# Designing a nanobody against ribosomal silencing factor RsfS

The target was ribosomal silencing factor RsfS from Pelosinus, or possibly one domain of it.

Target sequence: MSDTTKTLEEMIVAAAEDKKATDVVVLNVDGVSSVADFYVVCSAKSTIQVQAIADNIEDELKKQGIDLLHKEGHRQGRWILLDFGSGIAHIFVEEEREYYNLERLWGKARAMDSEEQLSENK

Starting nanobody, numbered sequentially rather than by an antibody scheme: QVQLVESGGGLVQAGGSLRLSCAASGSLSDFNVVGWYRQAPGKQRELVAAIIGEIDTIYADSVKGRFTLSRDNAKNTVYLQMNSLKPEDTAVYYCNVGSRRSYWGQGTQVTVSS

The predicted pose of the binder on its target:
């Protein structure tokens, strides 16, 4: 089956969901990030599952010829960051996601009225 | 507990530059989000810039291209290089680092004269 030409974002989301990542969100960070166009942010309940999600994302993208540029936090498994250049995946244990709240930080960085962005998520 | 000490603020003419520093009492490598916020008189506190992990930095639209955020984990210090300063950059600048808790410095005043 041909494929549709999946975007980098779609591949990351699919690989995360394949390993049962929850609360998968894509943030458009173009214009505010120094390196990336988007973040994929997702969660899991345990550090072992966080590591499994990150490994699957890396492995599935490597099958498509997309190599990881940088990886952080895999050993601890509480927040793993996978850098693919224009896209960065963030995989959190649920508690860490609540503390860092990248979605709120991203909303504060934009020039738009922050209330509109934040109220949509409440 | 983590203490953050900001320095480098002061009075500068428009178009000038300042470099803010934030020295942390603990290892910065323990914090995945580090950055700066600012608050001008009569305004709400706003994000200036934040480093996410070790690889990405996000900037408020109002400072992008003029400010550069960096950190030196060996010195446990976060830097904000501010170039092409404008009077609207006048504010108290606060260092912020985050882990399971967010820690803030006491702030350093930046005043940009016309």
């Amino acid at each position: 089956m041909s494929d549709t030409t999946k975007t980098l974002e779609e591949m990351i989301v699919a690989a995360a969901e394949d390993k049962k990542a929850t609360d998968v969100v894509v943030l458009n960070v173009d214009g505010v990030s120094s390196v990336a166009d988007f973040y994929v942010v997702c969660s899991a309940k345990s550090t072992i599952q966080v590591q499994a999600i990150a490994d699957n994302i890396e492995d599935e993208l490597k099958k498509q010829g997309i190599d990881l540029l940088h990886k952080e936090g895999h050993r601890q498994g509480r927040w793993i960051l996978l850098d693919f250049g224009s896209g960065i995946a963030h995989i959190f244990v649920e508690e860490e996601r609540e503390y860092y709240n990248l979605e709120r930080l991203w909303g504060k960085a934009r020039a738009m009225d922050s209330e509109e962005q934040l109220s949509e998520n409440k | 507990q983590v203490q953050l000490v900001e320095s480098g603020g002061g009075l500068v003419q428009a178009g000038g530059s300042l470099r803010l520093s934030c020295a942390a009492s603990g290892s910065l490598s323990d914090f995945n989000v580090v950055g700066w916020y600012r608050q001008a008189p009569g305004k709400q506190r706003e994000l200036v810039a934040a480093i996410i992990g070790e690889i990405d930095t996000i900037y408020a639209d109002s400072v992008k291209g003029r400010f550069t955020l960096s950190r030196d984990n060996a010195k446990n210090t976060v830097y904000l290089q501010m170039n092409s300063l404008k009077p609207e950059d006048t504010a108290v600048y606060y260092c912020n680092v985050g882990s399971r808790r967010s820690y803030w410095g006491q702030g350093t005043q930046v005043t940009v004269s016309s």

All structures and binding outcomes described here were computed, and none was measured in an assay.

## 1. Gly53Arg

Predicted binding by the Gly53Arg variant surpassed that of the starting design. Gly53, in the binder's CDR2, had only grazed target Glu72 and Leu81. Arginine lay against target Trp79 and Leu81 and hydrogen-bonded to the Trp79 backbone. Its long side chain and polar tip apparently offset the loss of binder Glu54's contacts with target Glu72. The mutation was carried forward.

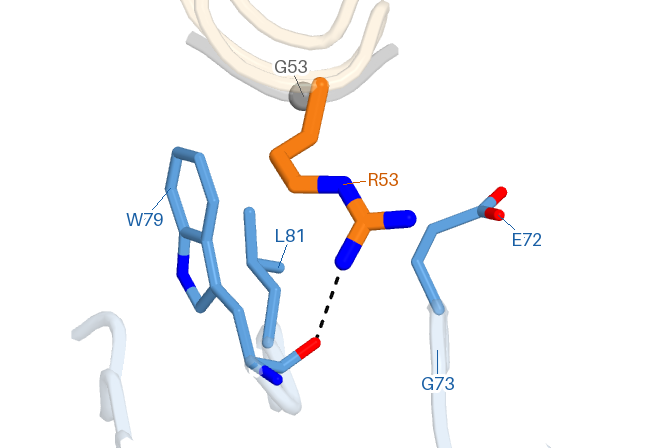
Gly53Arg beside target Glu72, Trp79 and Leu81, with the old side chain gray, the new one orange and target residues blue. These views use one predicted model apiece and draw its polar contacts as dashes; a bond that most other predictions lack is treated as absent in the text.

## 2. Gly98Gln+Ser99Gly

The binder with Gly98Gln+Ser99Gly was a much stronger predicted hit than the running best. In CDR3, Gln98 rested against target Tyr100, which glycine had scarcely reached. The backbone at binder position 99, already hydrogen-bonded to target Tyr100, added a bond to target Tyr99, as did that of binder Ser102. Glycine's flexibility may have helped the loop settle, but neither mutation was tested alone. Both were kept.

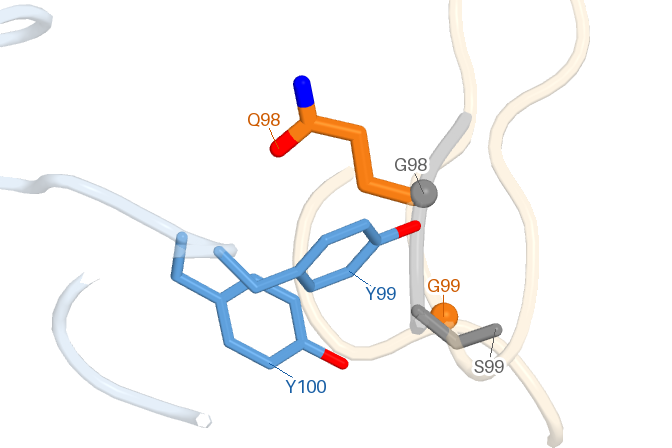
Gly98Gln+Ser99Gly with target Tyr99 and Tyr100.

## 3. Arg53Thr+Arg101Tyr

Arg53Thr+Arg101Tyr was predicted to bind far more loosely than the running best. Thr53 still met target Trp79 and Leu81 but lost the hydrogen bond to the Trp79 backbone. In CDR3, Arg101 had brushed target Tyr99, whereas tyrosine found no lasting partner. Binder Asn32 also parted from target Tyr100. Either mutation could have been responsible, and both were dropped.

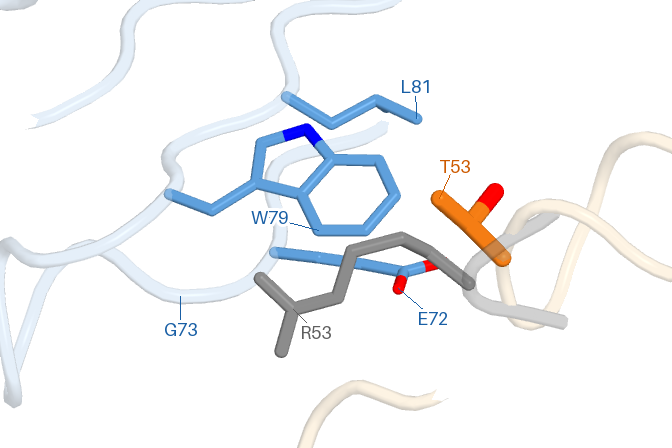
Arg53Thr near target Glu72, Trp79 and Leu81.

## 4. Asp56Thr

Modelled binding by the Asp56Thr variant trailed far behind that of the running best. Asp56, in CDR2, had hydrogen-bonded to target Ser33, Ser34 and Tyr39 and to the backbone of Ser34 and Val35, while nestling against Val35, Tyr39 and Ile88. Threonine gave no reliable model of the complex. Its branched, neutral side chain probably could not replace a carboxylate accepting several hydrogen bonds, and Asp56 stayed.

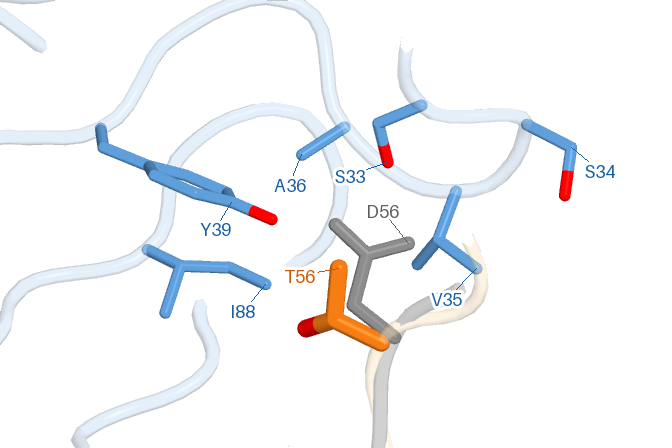
Asp56Thr among target Ser33, Ser34, Val35, Tyr39 and Ile88.

## 5. Ile52Leu+Gly99Met

The binder with Ile52Leu+Gly99Met was a much weaker predicted hit than the running best. Leu52, in CDR2, kept isoleucine's contact with target Trp79 and added Tyr39. Met99, however, only skimmed target Tyr100, losing glycine's backbone bonds to target Tyr99 and Tyr100. Binder Asp56 also lost its bond to target Val35. The missing bonds offered a plausible explanation, though the mutations were not separated. Neither was kept.

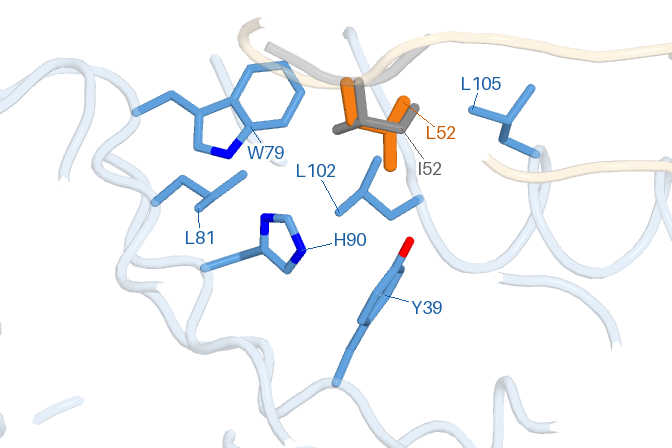
Ile52Leu near target Tyr39, Trp79, Leu102 and Leu105.

## 6. Ile58Leu

Ile58Leu was flagged as probably tighter than the running best in the predictions. In CDR2, isoleucine had touched target Val32 and Tyr39, while leucine touched Val32, Ser33 and Leu105. Binder Ile52 gained target Tyr39 and Leu105, and framework Leu47 gained target Lys108. Moving the branch point outward seemed to let this largely hydrophobic cluster fit more closely. Leu58 joined the running best.

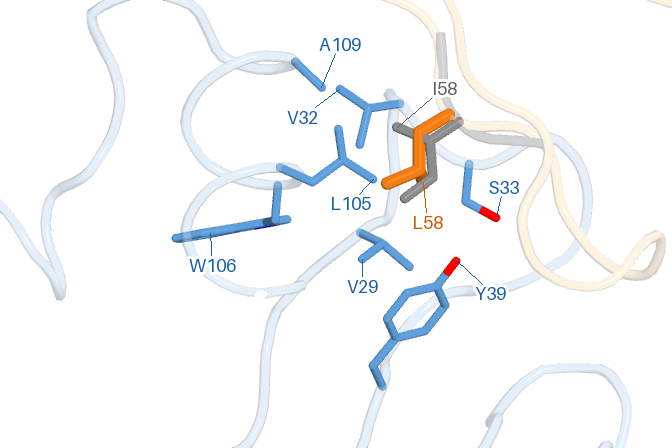
Ile58Leu among target Val32, Ser33, Tyr39 and Leu105.

## 7. Arg53Asp

Computed binding by the Arg53Asp variant fell far short of that of the running best. Arginine had lain along target Glu72, Trp79 and Leu81, bonding to the Trp79 backbone. With aspartate, the binder could not be placed with confidence. A short acidic side chain was probably unable to make that bond and may have been repelled by Glu72. Arg53 was retained.

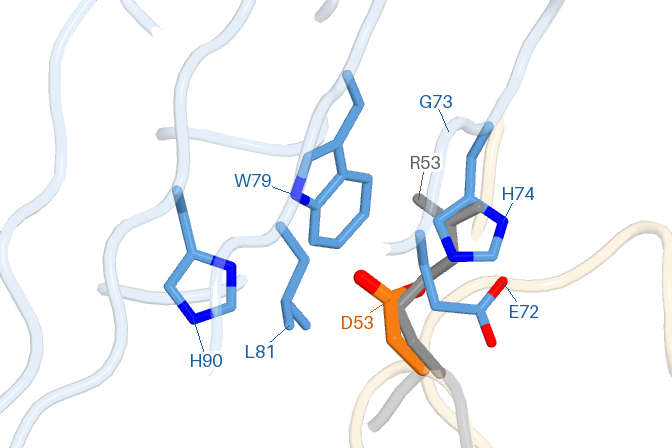
Arg53Asp beside target Glu72, Trp79 and Leu81.

## 8. Leu58Asp

The binder with Leu58Asp was a far weaker computed hit than the running best. Leucine had fitted against target Val32, Ser33 and Leu105, whereas aspartate left the binding arrangement uncertain. Burying a carboxylate among nonpolar groups costs it its surrounding water, a likely penalty here. The mutation was discarded.

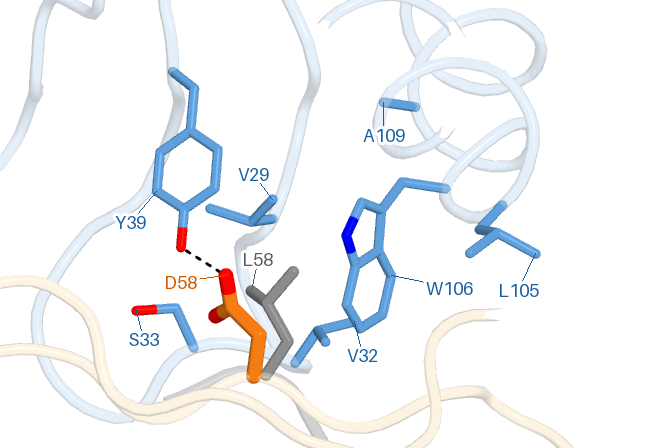
Leu58Asp near target Val32, Ser33 and Leu105.

## 9. Ile52Leu+Asp56Glu

Ile52Leu+Asp56Glu was expected to be about indistinguishable from the running best. Leu52 kept target Tyr39 and Trp79 and exchanged Leu105 for Leu102. Glu56 preserved the hydrogen bonds to target Ser33, Ser34 and Tyr39, though not those to the target backbone. The longer carboxylate seemed workable in this pairing. Leucine's presence here also cast more suspicion on Gly99Met in variant 5. Neither mutation was adopted.

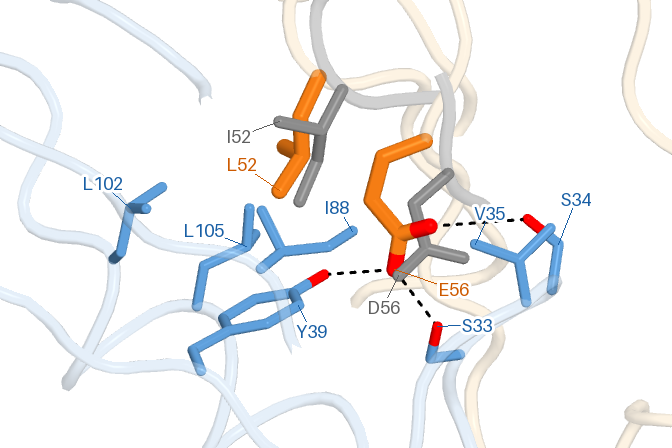
Ile52Leu+Asp56Glu with target Ser33, Ser34, Tyr39, Leu102 and Leu105.

## 10. Asp30Asn

Predicted binding by the Asp30Asn variant resembled that of the running best. Neither side chain at this CDR1 position made a persistent contact with the target, so removing the charge presumably mattered little. The running best was unchanged.

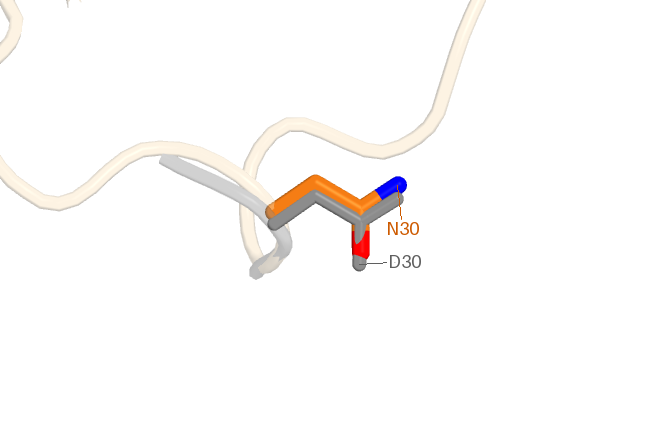
Asp30Asn, with no target residue near enough to be drawn.

## 11. Asp56Lys

The binder with Asp56Lys was a much weaker modelled hit than the running best. No dependable complex emerged. Aspartate had accepted hydrogen bonds from the target's Ser33–Val35 loop and Tyr39, and lysine, a long, positively charged donor, was probably unable to take over that role. The mutation was rejected.

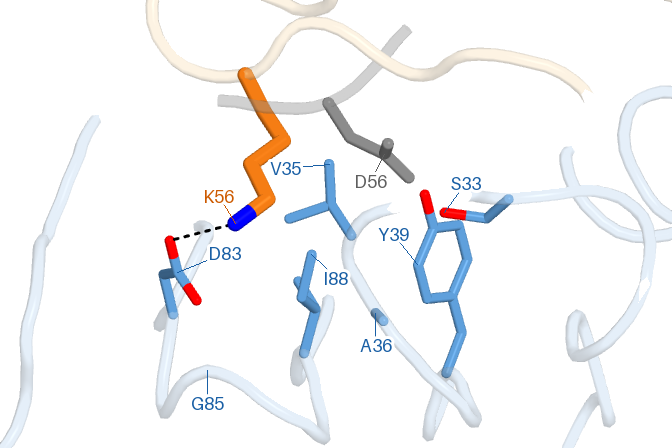
Asp56Lys near target Ser33, Val35, Tyr39 and Asp83.

## 12. Leu58Arg+Tyr59Asp

Leu58Arg+Tyr59Asp was predicted to be far looser than the running best. Leu58 had contacted target Val32, Ser33 and Leu105, and the backbone of its neighbor Tyr59 had paired with that of Val32. The variant could not be positioned reliably. Charge at position 58 may again have been costly, but a contribution from Asp59 could not be excluded. Both mutations were set aside.

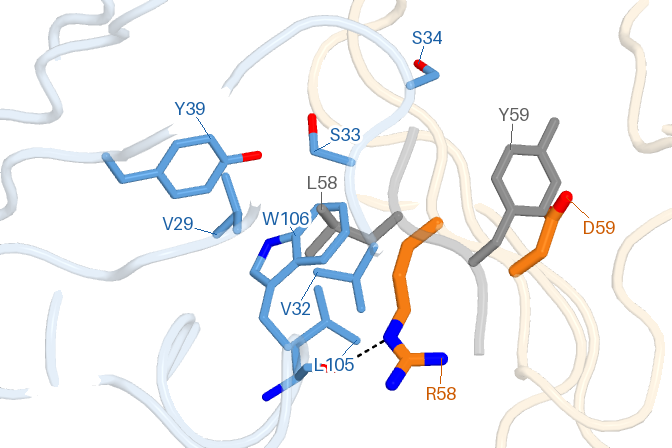
Leu58Arg+Tyr59Asp beside target Val32, Ser33 and Leu105.

## 13. Ile55Ser

Modelled binding by the Ile55Ser variant was similar to that of the running best. Ile55, in CDR2, had touched target His70, Glu72, Leu81 and Asp83, and serine kept only Leu81. Binder Glu54 regained its packing and backbone hydrogen bond with target Glu72. Either this compensated, or isoleucine had contributed little on that mostly polar surface. Ile55 remained.

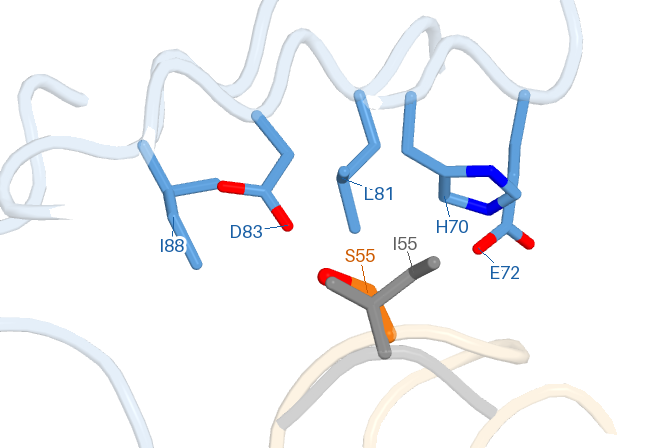
Ile55Ser with target His70, Glu72, Leu81 and Asp83.

## 14. Thr57Ser

The binder with Thr57Ser was a weaker predicted hit than the running best. Both residues at this CDR2 position made the same backbone hydrogen bonds to target Ser34, so the contacts did not explain the decline. Threonine's branching may have helped hold the backbone extended. Thr57 was kept.

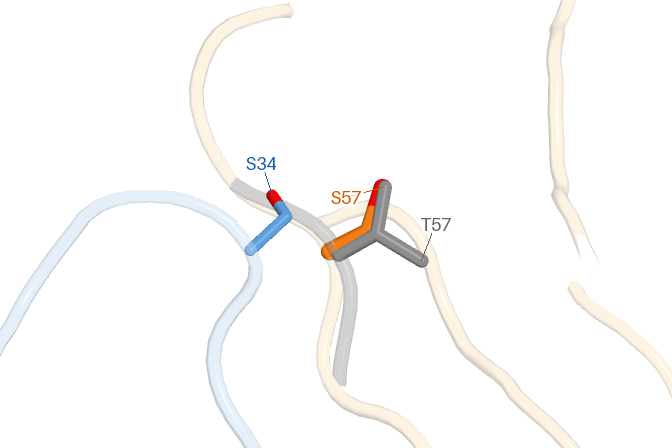
Thr57Ser beside target Ser34.

## 15. Ser102Val

Ser102Val was computed to be looser than the running best. Serine and valine alike made only glancing contact with target Tyr99 from CDR3. Farther away, binder Ile52 gave up target Tyr39 and Leu105 for Leu102, but the local contacts offered no clear cause. The mutation was not carried forward.

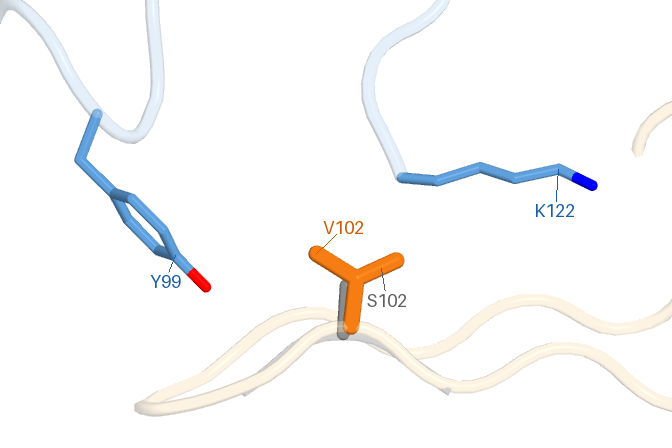
Ser102Val near target Tyr99 and Lys122.

## 16. Asn32Lys+Ile52Phe

Predicted binding by the Asn32Lys+Ile52Phe variant lagged far behind that of the running best. Lys32, in CDR1, still lay against target Trp79 and Tyr100 but lacked asparagine's hydrogen bond to Tyr100. Phe52 kept target Tyr39 and Leu105 and lost Trp79, while binder Ala50 and Leu58 both lost Leu105. The ring may have crowded the hydrophobic cluster, although the blame could not be apportioned. Both mutations were dropped.

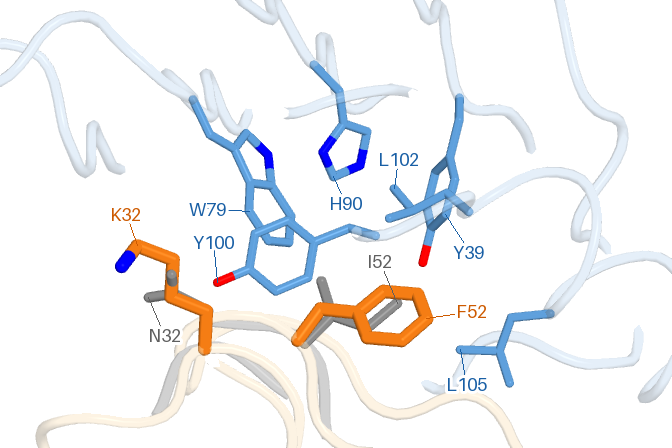
Asn32Lys+Ile52Phe with target Tyr39, Trp79, Tyr100 and Leu105.

## 17. Asp56Ser

The binder with Asp56Ser was a weaker computed hit than the running best. Of aspartate's partners, serine held only target Tyr39, and binder Thr57 lost one bond to target Ser34. A small hydroxyl apparently fitted where threonine had not, yet could not reproduce the carboxylate's network. Asp56 was retained.

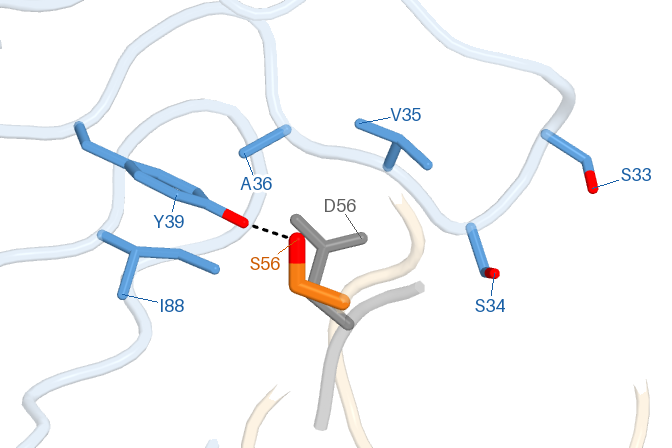
Asp56Ser among target Ser33, Ser34, Val35 and Tyr39.

## The final design

The best design overall was variant 6, carrying Gly53Arg+Ile58Leu+Gly98Gln+Ser99Gly. Its interface was modelled with confidence, and its predicted binding far exceeded that of the starting design.

Final sequence: QVQLVESGGGLVQAGGSLRLSCAASGSLSDFNVVGWYRQAPGKQRELVAAIIREIDTLYADSVKGRFTLSRDNAKNTVYLQMNSLKPEDTAVYYCNVQGRRSYWGQGTQVTVSS

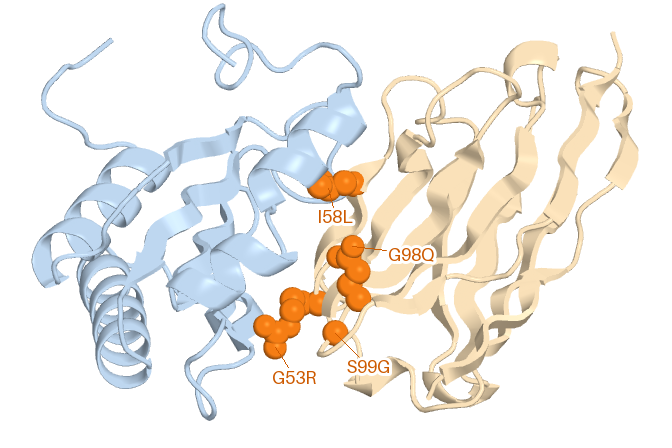
The final complex, with the target pale blue, the binder pale orange and the side chains that differ from the start as orange spheres.

## What the target wanted from a binder

The predictions favored an interface centered on CDR2. Binder position 56 did best with a carboxylate facing target Ser33, Ser34 and Tyr39. Aspartate served, as did glutamate alongside Leu52, while serine was worse and threonine and lysine far worse. Beside it, Thr57 and Tyr59 paired their backbones with the same target loop, and threonine was preferred to serine.

The models also favored medium-sized aliphatic side chains at binder positions 52 and 58, against target Val32, Tyr39, Trp79 and Leu105, with leucine best at 58. At position 53 they preferred arginine, which reached the target's Trp79 backbone. Near target Tyr99 and Tyr100, they favored binder Gln98 and Gly99 as a pair, with Asn32 and Ser102 left in place. Binder positions 30 and 55 tolerated the polar replacements tried.

The predictions argued against an acid at binder position 53, a charge at 58 and the loss of the carboxylate at 56. Bulky residues at 52 and 99 also looked unfavorable, though each was tried only together with another mutation.